# Side-chain changes in an antibody Fv against a 2'-5' RNA ligase family protein

The target, a 2'-5' RNA ligase family protein from Bacillota: MDFQHQSYIVLELPSPVKEKIYDIRNYHKDILRASLPVEITVAGSSGVGVIEPGQDKELVFDTIKNIAMKTSPILASFKDVLRFPGTDLFVFTLKDEERFRMLHEEIIKSSIKFKPNRFPYKPHCTLRSRTPIYC

The starting Fv, numbered sequentially along each chain: VH: EVQLVESGGGLVQPGGSLRLSCAASGFDVNYRAIHWVRQAPGKGLEWVASILPRGGLIYYADSVKGRFTISADTSKNTAYLQMNSLRAEDTAVYYCARIIHGPEGDPGGFGYWGQGTLVTVSS VL: DIQMTQSPSSLSASVGDRVTITCRASQSISNDLAWYQQKPGKAPKLLIYSASTLQSGVPSRFSGSRSGTDFTLTISSLQPEDFATYYCQQYYSNYLTFGQGTKVEIK

Backbone model:
């Protein structure tokens, strides 16, 4: 069994931060963007691209599980709001990125194959993927 | 695994009512929008309605506004489409669908669809 | 409402042909456009999203492009399994709209 959809590895944000991010997104009344998951991508958006198709799904999940079992909980907080240059992406950056970089490195060193991505890894939480409408 | 399963289709007379269900699994309906898309026999795809329960966002196509009501029961992880004052032109296969999203948190198209449920409005 | 004008409404082609289907938006929709394939009795299948991004598991003979408000789906070398109806769809607005469809038939 392989991956049927574009796949990447994320950390989901817990309550109550998750709800605060959803509330920010709901302000724009954009149902599609308000419904996006609240997450920090560890592999699949920067540093490397998405998981290559044609891999054994269970082997990939077992690999992630083993890395997760060796990883202590990450204490994180947001730093700044940033617009990624040349994009419509507005994100929260993270105050301490080191634990996320270490987790990213462990995953990319594993047996899991990823498509390449030339941008260096930058952990973040997306607020908005389109500039707010105004006149 | 994300799955969507429609139910509640059937034969109904004009002016009648019918409630469709979209049972979701593999995600929490409260945080993900569910969309209804219909297709009349031999015709194209038409978006009908959308709901995002968290935040209370609801949108309808003009063709159904005032007659159809989309809702959700988050405890059952299920969305509903209440169809009232049904007309012959509402005859269609009704699909529920959910978008995919990219690794940058951008929306994509409908990557997840149910199997569809047939609604026939006929005398 | 954003109208999606899709052309042609039907076409006949042979295996190995290059097939091009176009979709025009009535206003700018950025790259918020998807392409679907549908076979009789089946739900639509997502091929392309964000105008040009190929969905996982979709053969590389499918591609999408954008020029302003004009969007193109190309099948570089048509295969027997590609005979189907194709739809474009904008998701720029909360009010989603589809093109009317293009039926690709065996010549």
């Amino acid at each position: 069994m392989d991956f049927q959809h574009q796949s990447y590895i994320v950390l989901e944000l817990p309550s109550p931060v998750k709800e605060k991010i959803y509330d920010i997104r709901n302000y724009h009344k954009d149902i599609l963007r308000a419904s996006l998951p609240v997450e920090i991508t560890v592999a699949g958006s920067s540093g490397v691209g998405v998981i290559e198709p044609g891999q054994d799904k269970e082997l990939v999940f077992d690999t992630i599980k083993n890395i997760a079992m060796k990883t202590s909980p990450i204490l994180a907080s947001f730093k700044d709001v940033l617009r990624f240059p040349g994009t419509d992406l507005f994100v929260f950056t993270l105050k301490d990125e080191e634990r996320f970089r270490m987790l990213h490195e462990e995953i990319i060193k594993s047996s899991i194959k990823f498509k390449p991505n030339r941008f260096p890894y930058k952990p973040h939480c997306t607020l908005r993927s389109r500039t707010p409408i105004y006149c | 695994e994300v799955q969507l399963v429609e139910s509640g289709g059937g034969l109904v007379q004009p002016g009648g009512s019918l409630r469709l269900s979209c049972a979701a699994s593999g995600f929490d309906v409260n945080y993900r929008a569910i969309h209804w898309v219909r297709q009349a026999p031999g015709k194209g795809l038409e978006w009908v309605a959308s709901i995002l329960p968290r935040g209370g966002l609801i949108y309808y196509a003009d063709s159904v506004k005032g007659r159809f009501t989309i809702s959700a029961d988050t405890s059952k992880n299920t969305a509903y489409l209440q169809m009232n004052s049904l007309r012959a032109e509402d005859t269609a296969v009704y699909y529920c669908a959910r978008i995919i999203h990219g690794p940058e948190g951008d929306p994509g198209g409908f990557g997840y669809w149910g199997q569809g449920t047939l609604v026939t409005v006929s005398s | 409402d954003i109208q999606m004008t899709q052309s042609p409404s039907s076409l006949s082609a042979s295996v190995g042909d290059r097939v091009t289907i176009t979709c025009r938006a009535s206003q700018s929709i950025s790259n918020d456009l998807a392409w679907y394939q549908q076979k009789p009795g089946k739900a639509p299948k997502l091929l392309i999203y964000s105008a040009s991004t190929l969905q996982s598991g979709v053969p590389s003979r499918f591609s999408g492009s954008r020029s302003g408000t004009d969007f193109t789906l190309t099948i570089s070398s048509l295969q027997p399994e590609d005979f189907a109806t194709y739809y474009c769809q904008q998701y720029y607005s909360n009010y989603l709209t589809f093109g009317q469809g293009t039926k690709v038939e065996i010549k």

All structures and binding effects here are computed rather than measured, and may be mistaken.

## Heavy-chain H101P/G102T/E104S

The H101P/G102T/E104S variant probably binds about as well as the starting design, by prediction. In CDR-H3, proline 101 keeps a backbone hydrogen bond to target Y8 but loses histidine's side-chain bond and its contact with target L36. Threonine 102 gives up glycine's bond to Y8, while serine 104 releases target S45 and L89. A new bond from heavy-chain D106 to target S129 may compensate. The starting design remains the incumbent.

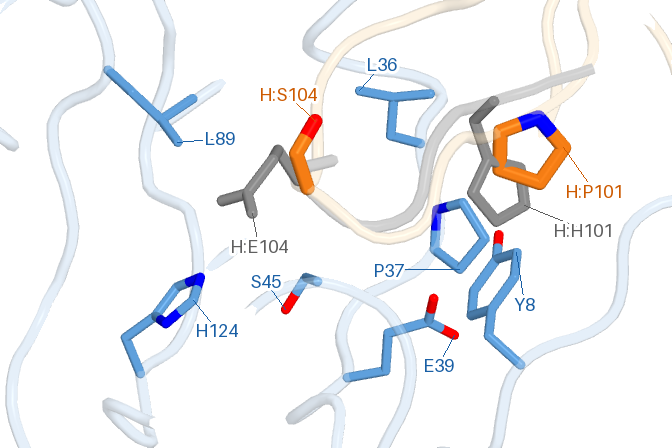
Heavy-chain E104S and H101P near target Y8, P37 and S45, with old side chains gray, new ones orange and target residues blue. Each close-up shows one of several predicted models, with close polar atoms joined by dashes; some don't hold up in repeat predictions, and the text doesn't count them.

## Heavy-chain G105F/D106S

G105F/D106S makes predicted binding stronger. Glycine 105 in CDR-H3 only grazes the target, whereas phenylalanine lies against target R25, R33, L36, L89, T126, R128 and S129. Leucines and the long stems of arginines suit an aromatic ring, and filling this pocket is the likely source of the gain. Position 106 stays peripheral, although the removal of its charge is not tested separately. This variant becomes the incumbent.

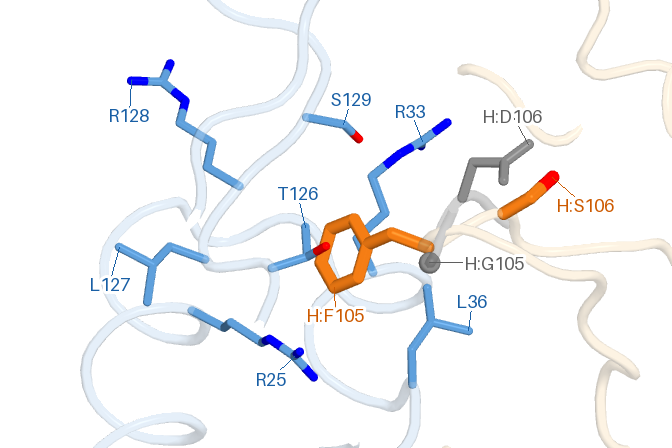
Heavy-chain G105F and D106S among target R25, R33, L36 and R128.

## Heavy-chain G102T with light-chain D32Y/Q55D

The binder with G102T/D32Y/Q55D is a predicted hit comparable to the incumbent. In CDR-L1, tyrosine 32 trades salt bridges with target R33 and R130 for packing and a hydrogen bond at R33. Aspartate 55 in CDR-L2 bonds to target H5, and heavy-chain T102 retains the backbone bond to target Y8. Gains and losses may cancel, and the changes are not kept.

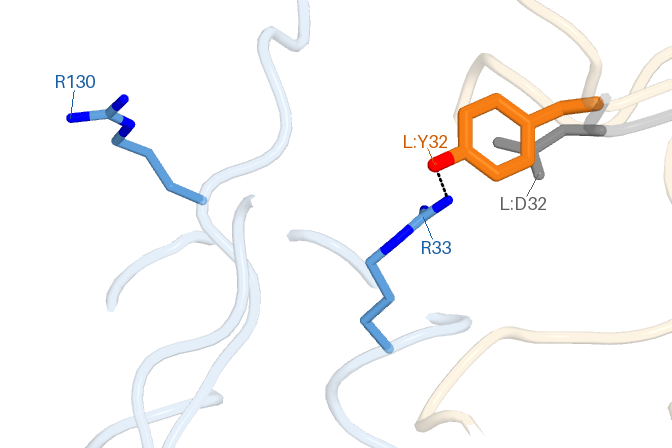
Light-chain D32Y beside target R33 and R130.

## Heavy-chain R32I/G55A/G102K

In the computational screen, R32I/G55A/G102K is predicted to weaken binding. Isoleucine 32 in CDR-H1 touches target S35 but cannot reproduce arginine's hydrogen bond to that backbone, and contact with target P37 disappears. Lysine 102 loses the bond to target Y8, perhaps because a long side chain displaces the loop. Alanine 55 adds contact with target N26, but the set is discarded.

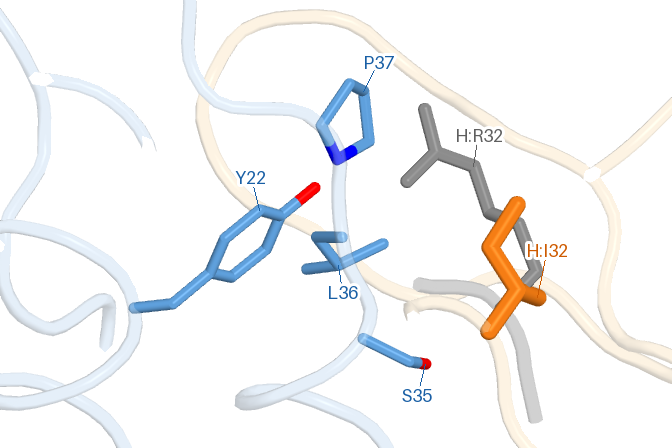
Heavy-chain R32I near target Y22, S35 and P37.

## Heavy-chain L57F/S106R

The L57F/S106R variant is expected to bind about equally, so the incumbent stands. Phenylalanine 57 in CDR-H2 keeps leucine's contacts with target K29 and I31 and reaches target N26 and A34, but neighboring heavy-chain R54 and Y59 lose bonds to N26 and K29. Arginine 106, like serine, hardly meets the target.

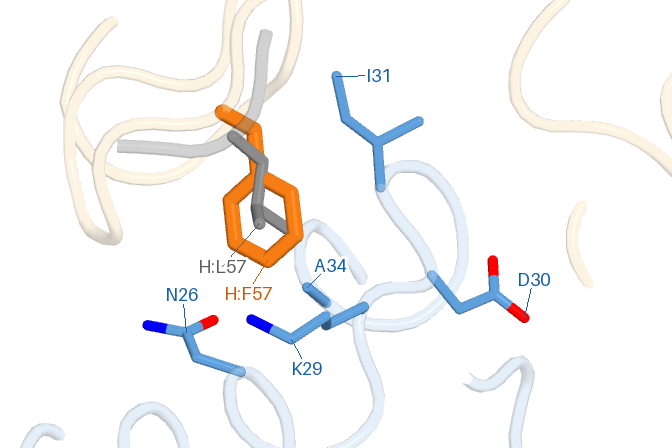
Heavy-chain L57F beside target N26, K29, I31 and A34.

## Heavy-chain H101M with light-chain N94E

H101M/N94E makes modelled binding weaker and is dropped. Methionine 101 preserves the contacts with target L36 and P37. In CDR-L3, however, asparagine 94 hydrogen-bonds to the backbone of target K29 and I31, and glutamate forfeits these bonds while bringing negative charge close to target D30. That makes N94E the more plausible cause.

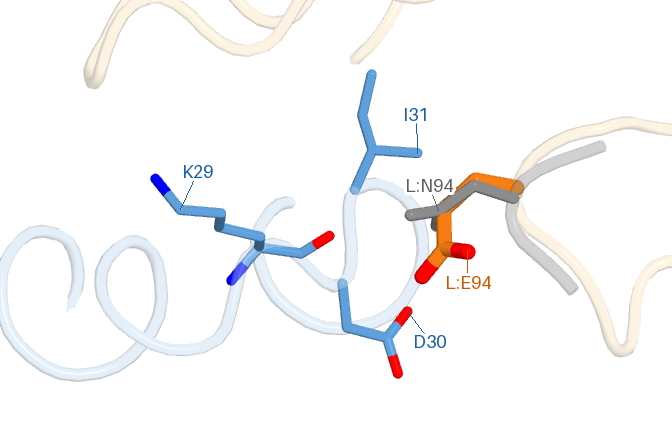
Light-chain N94E near target K29, D30 and I31.

## Heavy-chain R32V/S50W/F105T

The binder with R32V/S50W/F105T is a far weaker predicted hit than the incumbent and is rejected. It cannot be placed reliably on the target, so any explanation rests on the earlier structure. Threonine is probably too small for the pocket around position 105, valine 32 cannot supply arginine's bond to target S35, and tryptophan 50 may crowd target I31, which serine only brushes.

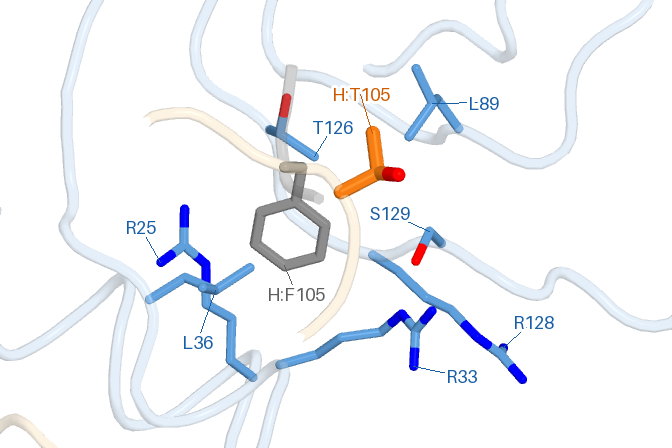
Heavy-chain F105T, laid onto the earlier design's pose, among target R25, R33, L36 and R128.

## Heavy-chain I99H/G102W

In the screen, I99H/G102W is predicted to weaken binding, and neither change is retained. Histidine 99 stays against target L32 and adds a hydrogen bond to target S35, although a polar ring may suit leucine less well than isoleucine does. Tryptophan 102 contacts target Q6 and loses the bond to target Y8. As with lysine, bulk at 102 may be unwelcome.

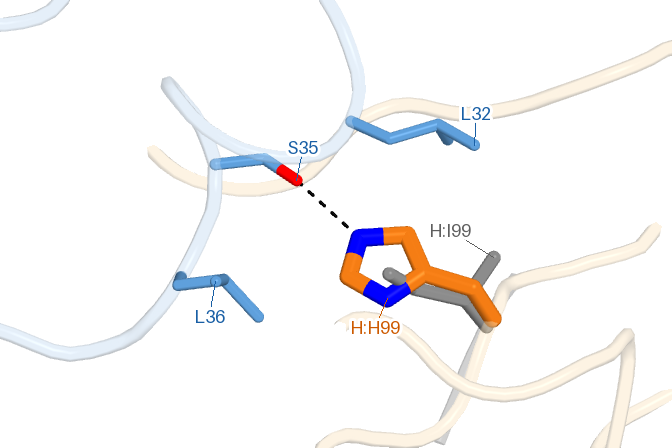
Heavy-chain I99H beside target L32, S35 and L36.

## Heavy-chain E104N/S106N

The E104N/S106N variant is predicted to bind about equally, leaving the incumbent in place. In the incumbent, glutamate 104 hydrogen-bonds to target S45, H124 and T126, whereas the shorter asparagine merely rests against S45. The network seems to contribute little, perhaps because its partners can bond to water instead. Position 106 again stays marginal.

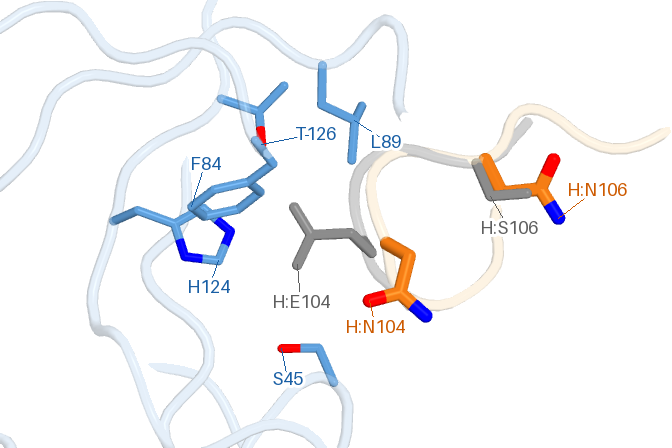
Heavy-chain E104N and S106N, with target S45, L89, H124 and T126.

## Heavy-chain Y31N/L57S/E104I

Y31N/L57S/E104I makes computed binding weaker and is set aside. Tyrosine 31 in CDR-H1 bonds to target E19 and lies against target Y22, and asparagine largely withdraws from both. Serine 57 keeps target I31 but loses K29, while heavy-chain R54 loses its salt bridge to target D23. Isoleucine 104 sheds glutamate's hydrogen bonds, but so does the tolerated asparagine, so the smaller side chains at 31 and 57 may matter more.

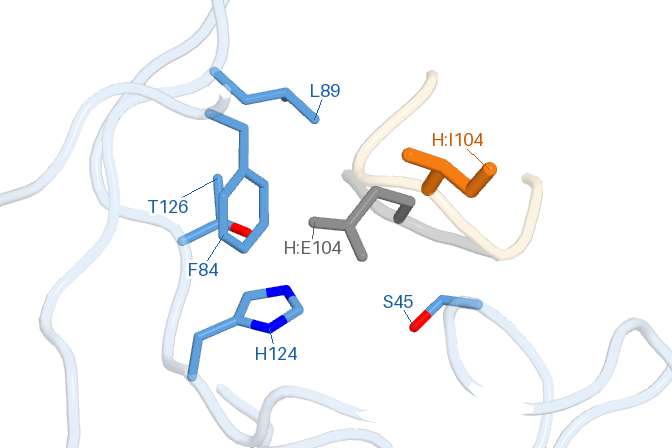
Heavy-chain E104I near target S45, L89, H124 and T126.

## Heavy-chain G55A/Y59F/E104S

The binder with G55A/Y59F/E104S is a comparable predicted hit and does not replace the incumbent. Phenylalanine 59 lacks the hydroxyl that bonds to the backbone of target K29 but still covers target I31, suggesting that the ring is the useful part. Alanine 55 meets target N26, and serine 104 gives up glutamate's network without evident cost.

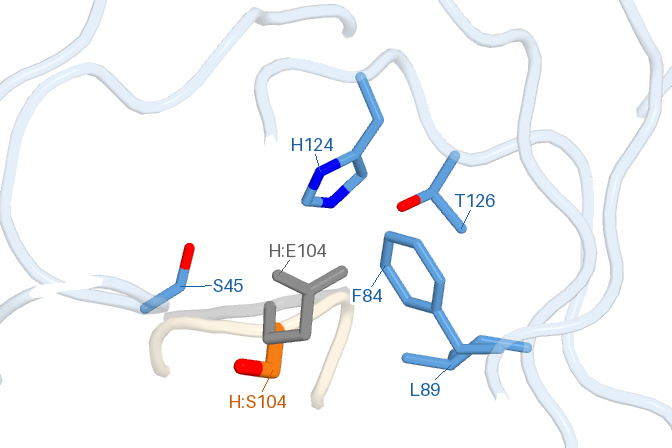
Heavy-chain E104S near target S45, H124 and T126.

## Heavy-chain R54L/L57V with light-chain Y92S

In the screen, R54L/L57V/Y92S is predicted to leave binding essentially unchanged, and the incumbent stays. Leucine 54 exchanges the salt bridge with target D23 for nonpolar contact with target Y22. Valine 57 still meets target K29 and I31. Light-chain S92 keeps the backbone bond to target R130 and replaces ring packing with another hydrogen bond. Each position seems to find an adequate substitute.

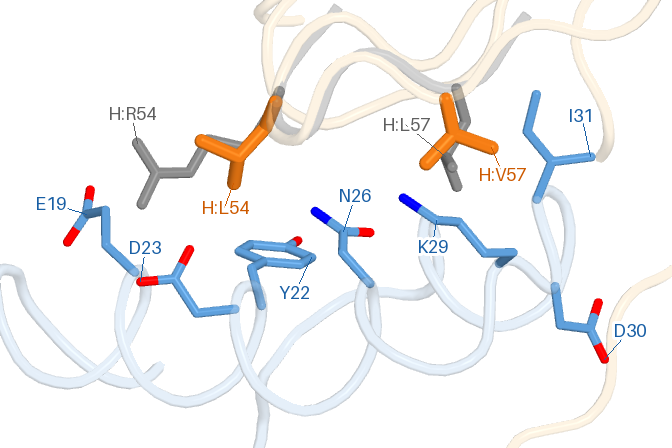
Heavy-chain L57V and R54L near target Y22, D23, K29 and I31.

## Heavy-chain I99V/E104S

The I99V/E104S variant probably binds worse, according to the model, and is not kept. Serine 104 again loses glutamate's bonds, but it has already appeared in variants with no net penalty. Suspicion therefore falls on valine 99, which is one carbon smaller than isoleucine. It still touches target L32, so looser packing is only a conjecture, and the contacts do not explain the decline.

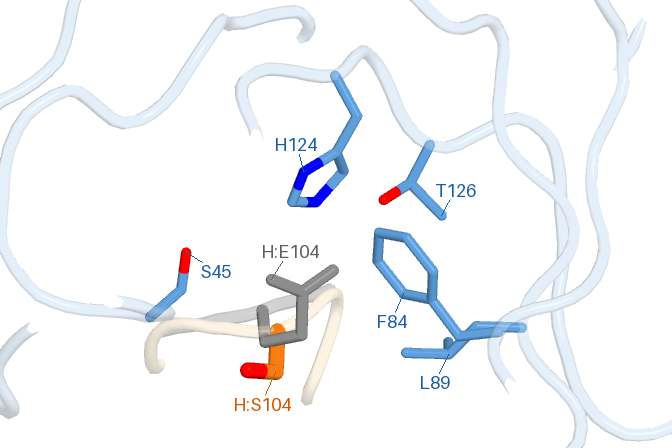
Heavy-chain E104S with target S45, F84, L89 and H124.

## Heavy-chain Y31R/R54Q

Y31R/R54Q makes predicted binding no different, and the incumbent holds. Arginine 31 loses the bond to target E19 and approaches the like-charged target K18, while glutamine 54 loses the salt bridge to target D23. Both lie against target Y22. Covering that ring may matter more than pairing charges along this helix.

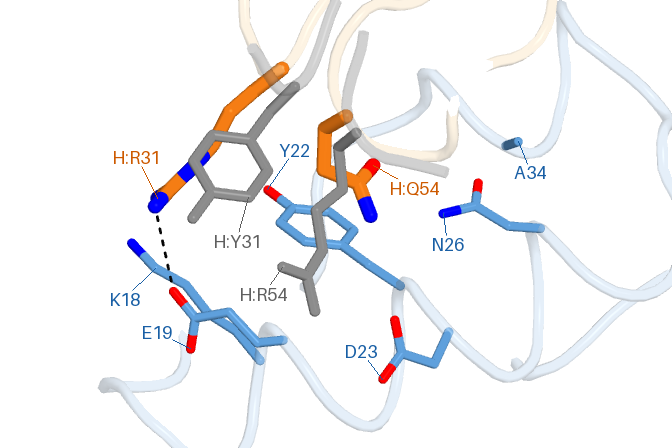
Heavy-chain Y31R and R54Q near target K18, E19, Y22 and D23.

## Heavy-chain L52M/L57V with light-chain Y91L

The binder with L52M/L57V/Y91L is a weaker predicted hit and is discarded. Methionine 52 keeps target I31 and S35 but loses A34, while valine 57, tolerated earlier, retains its contacts. Light-chain L91 leaves target L32 and makes a backbone bond to target R33. CDR-H3 also loses contacts with target L32 and Y8, which suggests a wider shift that cannot be assigned to one change.

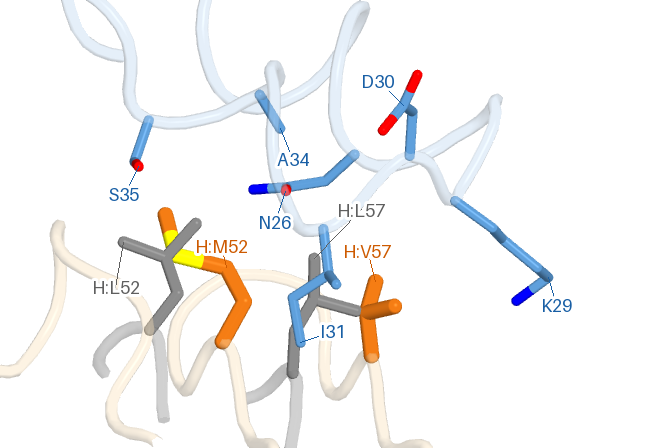
Heavy-chain L52M and L57V beside target K29, I31, A34 and S35.

## Heavy-chain N30Y with light-chain Q55D/Y91H

In the screen, N30Y/Q55D/Y91H is predicted to strengthen binding, and it becomes the incumbent. Where glutamine 55 only skims target H5, aspartate presses against it and hydrogen-bonds both to it and to the backbone of target Q6. Histidine 91 loosens contact with target L32, and heavy-chain position 30 has no stable partner before or after. Heavy-chain R54 also gains a salt bridge to target E19. Q55D offers the clearest chemistry, but it brought no net gain alongside G102T/D32Y and cannot take sole credit.

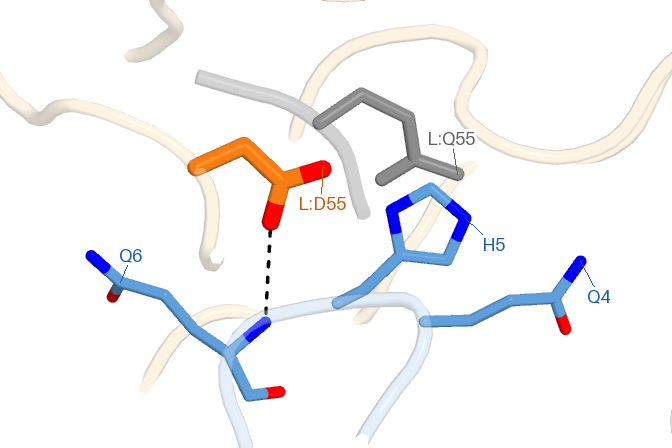
Light-chain Q55D beside target Q4, H5 and Q6.

## The resulting design

The best design carries heavy-chain N30Y/G105F/D106S and light-chain Q55D/Y91H. It is predicted to bind far better than the starting Fv, with moderate confidence in the modelled interface.

Its sequence: VH: EVQLVESGGGLVQPGGSLRLSCAASGFDVYYRAIHWVRQAPGKGLEWVASILPRGGLIYYADSVKGRFTISADTSKNTAYLQMNSLRAEDTAVYYCARIIHGPEFSPGGFGYWGQGTLVTVSS VL: DIQMTQSPSSLSASVGDRVTITCRASQSISNDLAWYQQKPGKAPKLLIYSASTLDSGVPSRFSGSRSGTDFTLTISSLQPEDFATYYCQQHYSNYLTFGQGTKVEIK

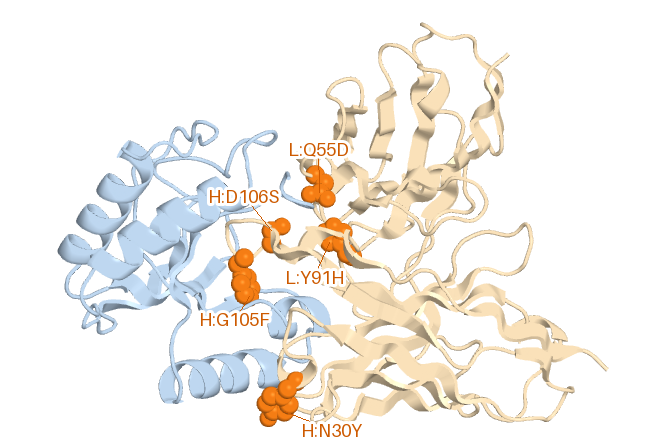
The whole final complex, with the target pale blue, the binder pale orange and side chains that differ from the start as orange spheres.

## What the target asks of a binder

The predictions favor an aromatic side chain at heavy-chain 105, filling the pocket lined by target R25, R33, L36, L89 and R128. They also favor nonpolar cover for target I31 and L32, supplied by heavy-chain L52, I99 and hydrophobic residues at 57 and 59. Heavy-chain 31 appears to need enough length to cover target Y22, and heavy-chain 102 appears best kept small beside target Y8.

The favored polar contacts often involve the target's backbone: heavy-chain R32 with target S35, light-chain N94 with target K29 and I31, and, more tentatively, light-chain D55 with target Q6 and neighboring H5. Heavy-chain 54, 104 and 106 accept varied side chains.

With the caution that every variant combines changes, the predictions argue against shrinking heavy-chain F105 or I99, placing bulk at heavy-chain 50 or 102, replacing heavy-chain R32 with a short nonpolar residue, and bringing negative charge near target D30.